User: What surface of the target does this nanobody cover? The target is a DUF469 domain-containing protein from Maricaulis sp.

Target sequence: MARRSSPFRLELSYERIKKFKRGFFRRWKQIAELPVAEIRRIDVEVVDALKYDSVFLAFTGSERTIRVEEDDEGFDALAAWMDGQYDLLDPEWRETVDAYICANPLKGMFATLWLDEGTEV

Starting nanobody: QVQLVESGGGLVQAGGSLRLSCAASGFTVSDRAMAWYRQAPGKEREWVAAITSRRGTTKYADSVKGRFTISRDNAKNTVYLQMNSLKPEDTAVYYCYVPPRSNYWGQGTQVTVSA

The predicted pose of the binder on its target:
Amino acid sequence: MARRSSPFRLELSYERIKKFKRGFFRRWKQIAELPVAEIRRIDVEVVDALKYDSVFLAFTGSERTIRVEEDDEGFDALAAWMDGQYDLLDPEWRETVDAYICANPLKGMFATLWLDEGTEV
Amino acid sequence: QVQLVESGGGLVQAGGSLRLSCAASGFTVSDRAMAWYRQAPGKEREWVAAITSRRGTTKYADSVKGRFTISRDNAKNTVYLQMNSLKPEDTAVYYCYVPPRSNYWGQGTQVTVSA
């Protein structure tokens, strides 16, 4: 699948995950942020949409969730940071997801990758 | 525009070899997992082989393990299926597949293995 031209860009700066959307006049507009210290749960999911499926990561804090898509600019860097930052329940999650989606067309999936201590599932 | 163009199918005698190609445009093959499937007449489409995104780990169905090799050439944006020691049972239409896109399959290329 071609990398779809995503209107979103991701940054990790000053201990925050930031999500930007391409706006008018070639500008990026910040539409969300999540302090890293607020993160309590990280999930991976494949959404079974009629025309576009993609791999998402969801970073959930106490008040908000930022969902990021593998086609977003900066996704690989954010995922690499996540891999290095957390003791993930499945440290090979990208390989696991890739194998699953190759063998299971038209099926979604969901897996929790990390939970903070004291966070209920 | 996303496009997958399959080629390399044909008629071959048992024991022979073929290499299938799946030329991709509109995306980078190393950014996505990719797979080959096949469908014989009267049977359901079956998974044959896969290559994972980025790292490129390969996986195979038991029926082809040791005989088929999936690979990719990032410079040509192409995924291959090298098929060796072909058997009549390998006769099928072979499809390139790019998950997790809903129902995005190539048109297929016919492989026919004669006894």
């Amino acid at each position: 699948m071609a990398r779809r031209s995503s209107p979103f860009r991701l940054e990790l700066s000053y201990e925050r995950i930031k999500k930007f959307k391409r706006g008018f006049f070639r500008r990026w507009k910040q539409i969300a942020e999540l302090p890293v210290a607020e993160i309590r749960r990280i999930d991976v999911e494949v959404v079974d949409a009629l025309k576009y499926d993609s791999v998402f990561l969801a970073f959930t804090g106490s008040e908000r969730t930022i969902r990021v898509e593998e086609d977003d600019e900066g996704f690989d860097a954010l995922a690499a940071w996540m891999d290095g930052q957390y003791d993930l329940l499945d440290p090979e999650w990208r390989e696991t997801v890739d194998a699953y989606i190759c063998a299971n067309p038209l099926k979604g999936m969901f897996a929790t990758l990390w939970l903070d201590e004291g966070t209920e599932v | 525009q996303v496009q997958l163009v399959e080629s390399g199918g044909g008629l071959v005698q048992a024991g022979g070899s073929l290499r299938l190609s799946c030329a991709a445009s509109g995306f980078t093959v190393s950014d996505r997992a990719m797979a080959w499937y096949r469908q014989a007449p009267g049977k359901e489409r079956e998974w044959v082989a896969a290559i994972t995104s980025r790292r490129g780990t390969t996986k195979y169905a038991d029926s082809v393990k040791g005989r088929f090799t999936i690979s990719r050439d990032n410079a040509k944006n192409t995924v291959y299926l090298q098929m060796n020691s072909l058997k009549p049972e390998d006769t099928a239409v072979y499809y390139c597949y790019v998950p997790p896109r809903s129902n995005y399959w190539g048109q297929g290329t016919q492989v026919t293995v004669s006894a």

Reply: It covers a helix near the target's C-terminus, the loop after it and several nearby acidic side chains. Numbering is sequential along each chain, with no antibody scheme. All structures and binding effects here come from computation, not experiment.

User: Does isoleucine in place of the binder's Thr28 weaken binding?

Reply: No, it is predicted to strengthen it, and this candidate becomes the current lead. In CDR1, threonine only grazes the target's Arg3 and isoleucine has no steady partner, so the contacts don't explain the gain.

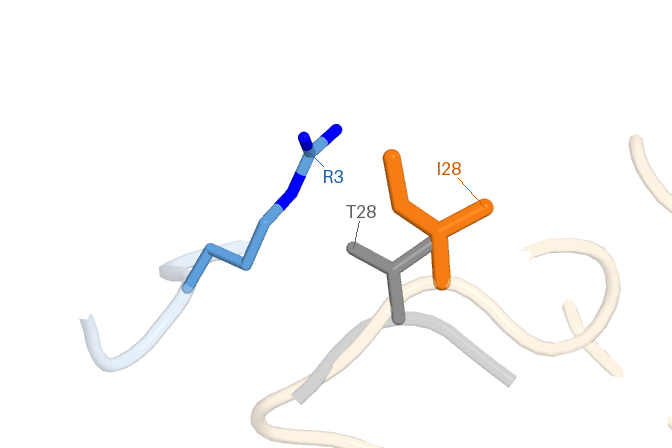
Isoleucine in place of Thr28 near the target's Arg3, with the old side chain gray, the new one orange and target residues blue. Each close-up shows one of several predicted models, with close polar atoms joined by dashes; the text counts only contacts that most of the models share.

User: Quick sanity check on histidine in place of Arg55: gain, loss, or wash?

Reply: A large predicted loss, with no reliable pose. This CDR2 arginine forms a salt bridge with the target's Glu92 and rests against Glu95. Shorter, mostly neutral histidine probably cannot replace that pairing.

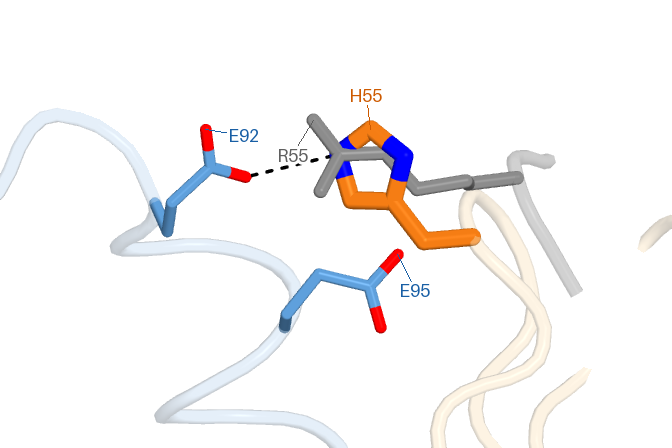
Histidine in place of Arg55, with the target's Glu92 and Glu95.

User: Is the interaction likely to be reinforced by valine in place of Gly26?

Reply: No, likely badly undermined, with the docking left uncertain. Gly26 in CDR1 only brushes the target's first three residues. The loop may need glycine's backbone freedom.

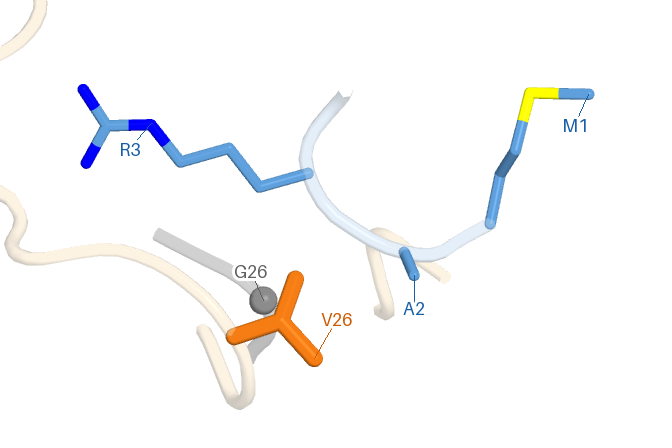
Valine in place of Gly26, with the target's Met1, Ala2 and Arg3.

User: Does asparagine in place of Thr57 weaken binding?

Reply: Yes, sharply, according to the prediction. Asparagine keeps this CDR2 position's hydrogen bond to the target's Glu95 and adds packing there. The binder's Pro100 leaves the target's Val46 and Ser54 but gains a backbone hydrogen bond with Asp53. These mixed changes don't account for so large a drop.

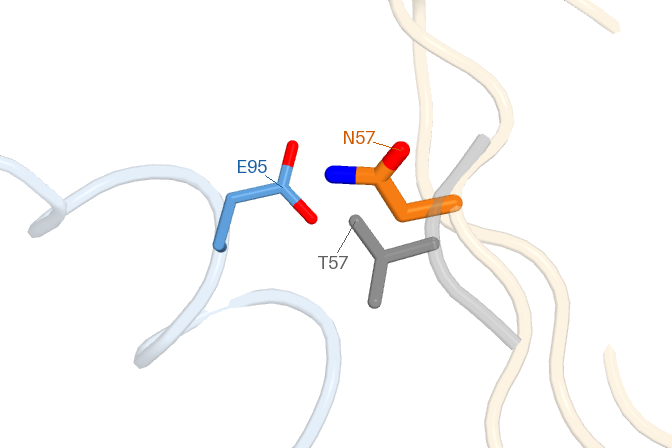
Asparagine in place of Thr57, with the target's Glu95.

User: Asparagine in place of Arg32: gain, loss, or wash?

Reply: A predicted loss. The CDR1 arginine forms salt bridges with the target's Glu70 and Asp71, whereas neutral asparagine finds no lasting contact. The binder's Arg101 picks up Glu70, apparently without making up the difference.

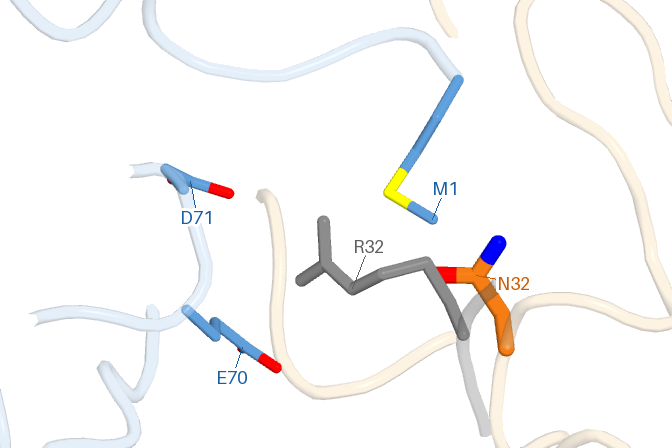
Asparagine in place of Arg32, with the target's Glu70 and Asp71.

User: Is arginine in place of Gly26 likely to reinforce the interaction?

Reply: No, it likely undermines it severely, and no dependable pose emerges. Two very different side chains now fare poorly beside the target's N-terminus, suggesting a need for glycine's small size or flexibility.

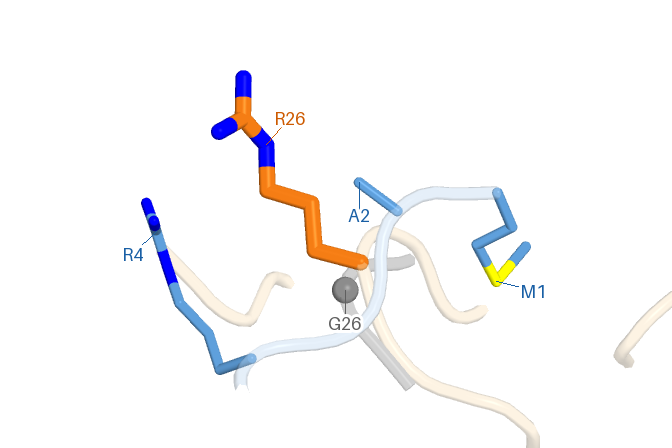
Arginine in place of Gly26, overlaid on the earlier pose, with the target's Met1, Ala2 and Arg4.

User: Does tyrosine in place of Phe27 weaken binding?

Reply: Yes, the predicted drop is steep and the placement unresolved. Phe27 hardly meets the target's Met1, so contacts offer little explanation. The added hydroxyl might disturb CDR1's own packing.

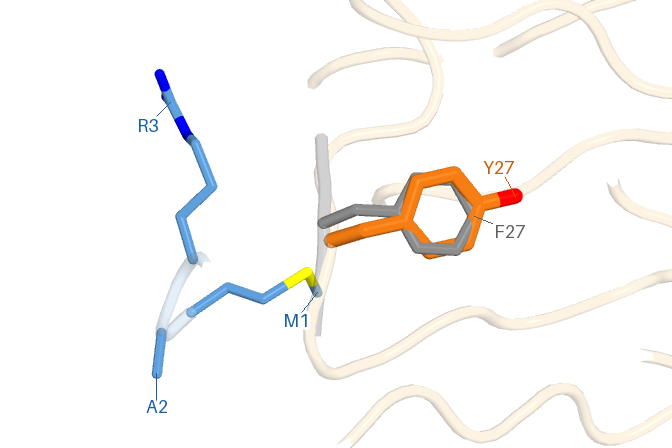
Tyrosine in place of Phe27, overlaid on the earlier pose, with the target's Met1, Ala2 and Arg3.

User: Quick check on serine in place of Arg55: gain, loss, or wash?

Reply: A heavy computed loss, without a trustworthy pose. Like histidine, serine lacks arginine's reach and firm positive charge, which the salt bridge to the target's Glu92 probably requires.

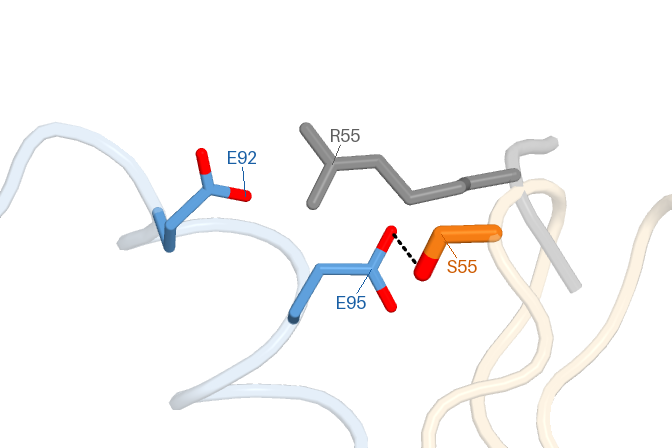
Serine in place of Arg55, with the target's Glu92 and Glu95.

User: Is the interaction likely to be reinforced by tryptophan in place of Tyr97?

Reply: No, likely much undermined, and the complex cannot be modelled confidently. Tyr97 in CDR3 lies against the target's Pro105. Aromatic rings suit proline, but the larger indole may not fit.

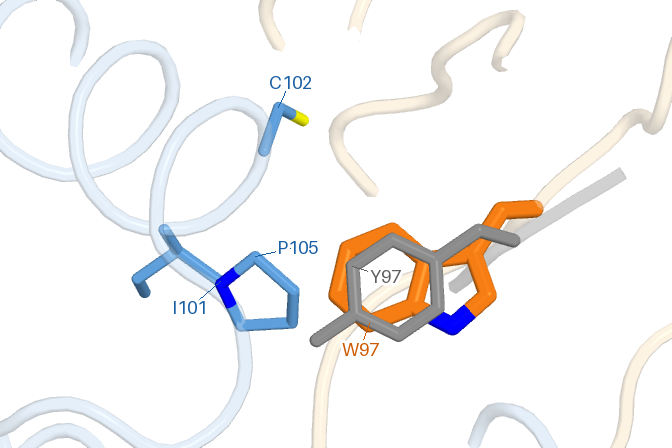
Tryptophan in place of Tyr97, with the target's Ile101, Cys102 and Pro105.

User: Does histidine in place of Thr57 weaken binding?

Reply: Yes, it is expected to weaken it greatly, with no settled pose. Histidine can donate a hydrogen bond, as threonine does to the target's Glu95, but like asparagine it may have the wrong shape.

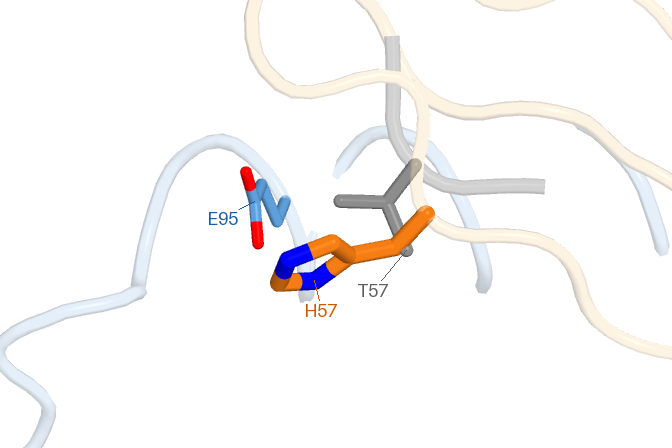
Histidine in place of Thr57, with the target's Glu95.

User: Gain, loss, or wash for arginine in place of Thr52?

Reply: A major predicted loss, with the binding arrangement in doubt. Thr52 in CDR2 hydrogen-bonds to the target's Glu95 and nestles against both it and Asp98. Arginine matches their charge but is probably too big.

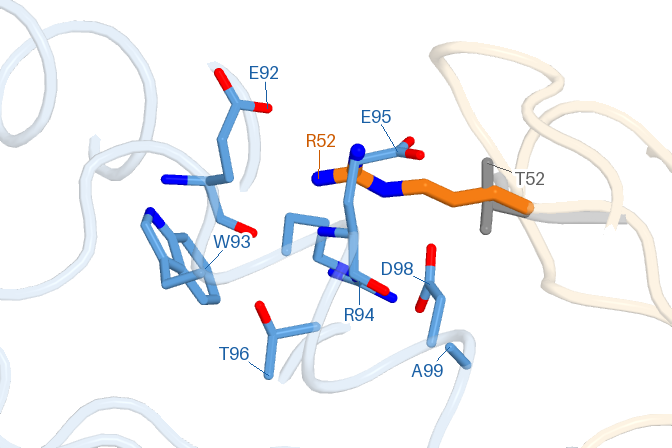
Arginine in place of Thr52, overlaid on the earlier pose, with target residues including Glu95 and Asp98.

User: Would leucine in place of Pro99 reinforce the interaction?

Reply: No, it is likely to undermine it badly, and no clear pose results. Pro99 sits against the target's Ile101 and Cys102. Leucine is also nonpolar, but lacks the compact ring that may hold CDR3 in shape.

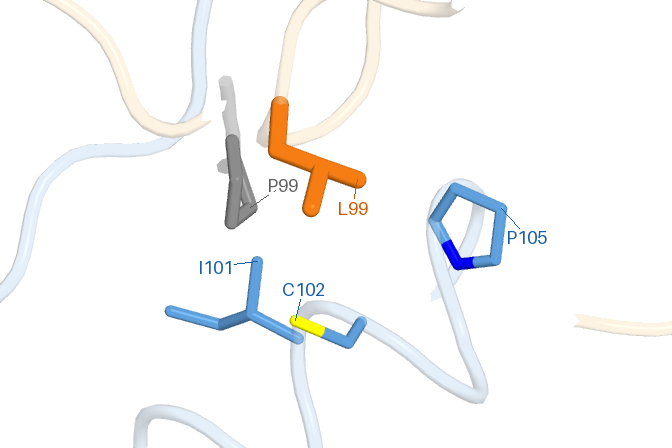
Leucine in place of Pro99, with the target's Ile101, Cys102 and Pro105.

User: Does isoleucine in place of Thr57 weaken binding?

Reply: Yes, severely in the prediction, which gives no credible pose. Isoleucine keeps threonine's branching but cannot hydrogen-bond to the target's Glu95. Taken with asparagine and histidine, this suggests that both small size and the hydroxyl matter.

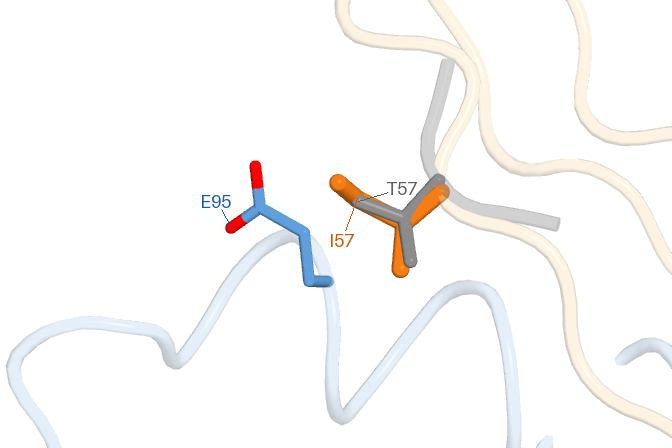
Isoleucine in place of Thr57, with the target's Glu95.

User: Quick sanity check on tryptophan in place of Pro100: gain, loss, or wash?

Reply: A predicted gain, and this candidate becomes the current lead. In CDR3, proline touches the target's Val46, Asp53, Ser54 and Ile101. Tryptophan instead lies against Asp71 and hydrogen-bonds to it, as its ring NH allows.

The binder's Arg101 also gains a backbone hydrogen bond with the target's Asp53, and the binder's Asn103 hydrogen-bonds to and packs against that same aspartate. Together these plausibly outweigh proline's contacts and the lost packing of the binder's Trp105 on the target's Pro105.

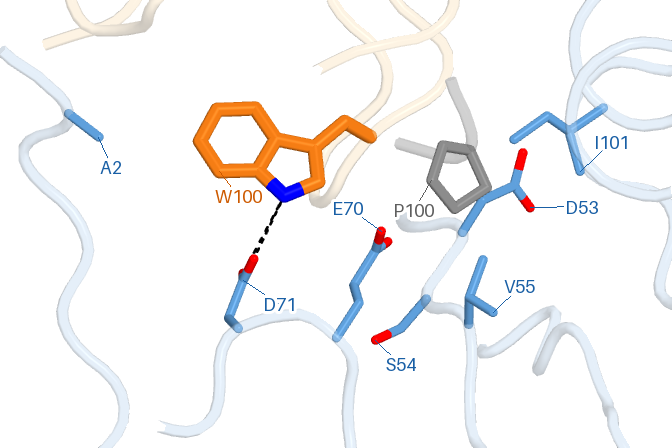
Tryptophan in place of Pro100, with target residues including Asp53, Ser54, Asp71 and Ile101.

User: Is the interaction likely to be reinforced by serine in place of Ala33?

Reply: No, likely far weaker than the current lead's, with an uncertain pose. Ala33 in CDR1 is tucked against the target's Asp98, where there may be no room for even a hydroxyl.

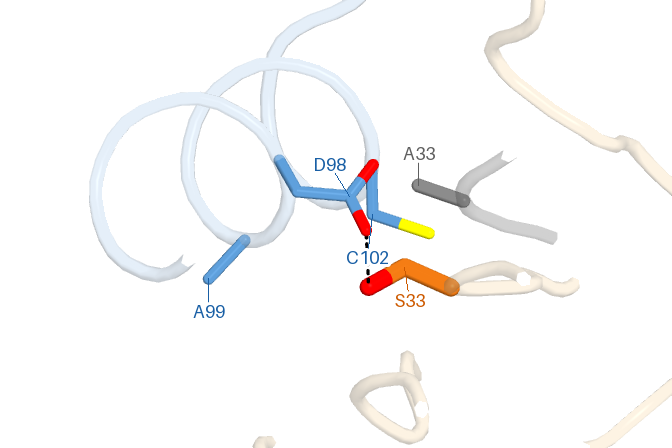
Serine in place of Ala33, with the target's Asp98, Ala99 and Cys102.

User: Does leucine in place of Arg54 weaken binding?

Reply: Yes, it is predicted to. The CDR2 arginine forms a salt bridge with the target's Asp76, while leucine merely skims Glu95 and Asp98. A new backbone hydrogen bond from the binder's Arg55 to Glu95 seems not to compensate.

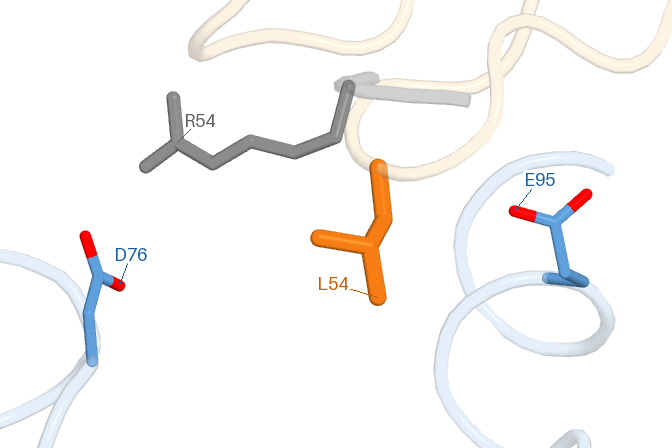
Leucine in place of Arg54, with the target's Asp76 and Glu95.

User: Lysine in place of Ser102: gain, loss, or wash?

Reply: A predicted wash, so the substitution is not kept. Either CDR3 side chain makes only glancing contact with the target's Lys51 and Tyr52. The binder's Arg101 gains packing on Tyr52, to no evident benefit.

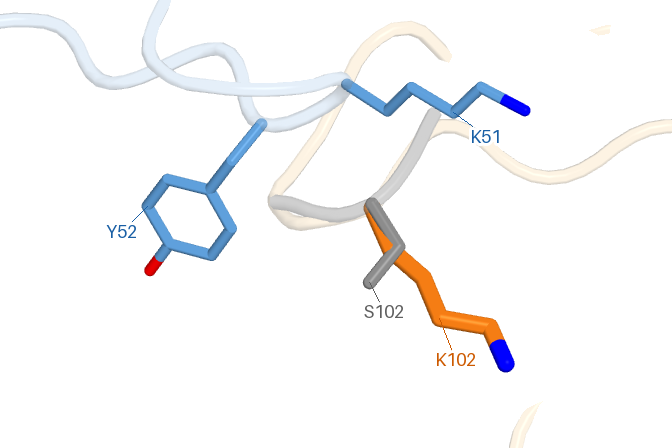
Lysine in place of Ser102, with the target's Lys51 and Tyr52.

User: Which design comes out best, and what does this target want?

Reply: The best carries isoleucine in place of Thr28 and tryptophan in place of Pro100. It is predicted to bind far better than the starting nanobody, with moderate confidence in its interface.

Final sequence: QVQLVESGGGLVQAGGSLRLSCAASGFIVSDRAMAWYRQAPGKEREWVAAITSRRGTTKYADSVKGRFTISRDNAKNTVYLQMNSLKPEDTAVYYCYVPWRSNYWGQGTQVTVSA

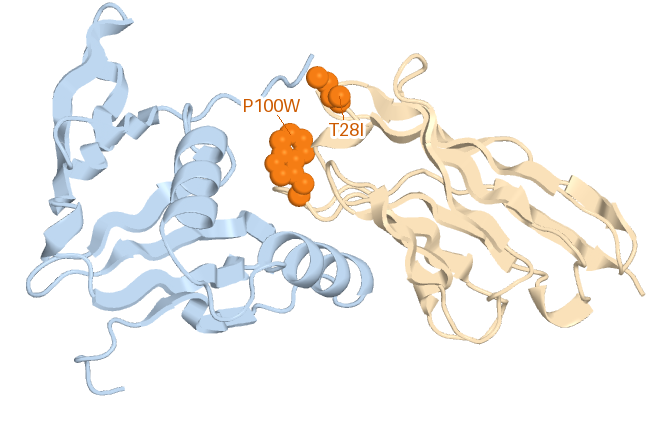
The whole final complex, with the target pale blue, the binder pale orange and the substituted side chains as orange spheres.

The predictions favor arginines at binder positions 32, 54 and 55, paired respectively with the target's Glu70 and Asp71, Asp76, and Glu92. Against the helix they favor compact residues: Thr52 and Thr57 hydrogen-bonding to the target's Glu95, Ala33 against Asp98, and Pro99 against Ile101 and Cys102.

Farther out, they favor the binder's Tyr97 on the target's Pro105, and Trp100 bonded to the target's Asp71, with CDR3 also engaging Asp53. The binder's Gly26, Phe27 and Ile28 are preferred despite little or no contact. They argue against removing those arginines' charges, enlarging the snug residues along the helix, or assuming that a position is free to change because it hardly touches the target.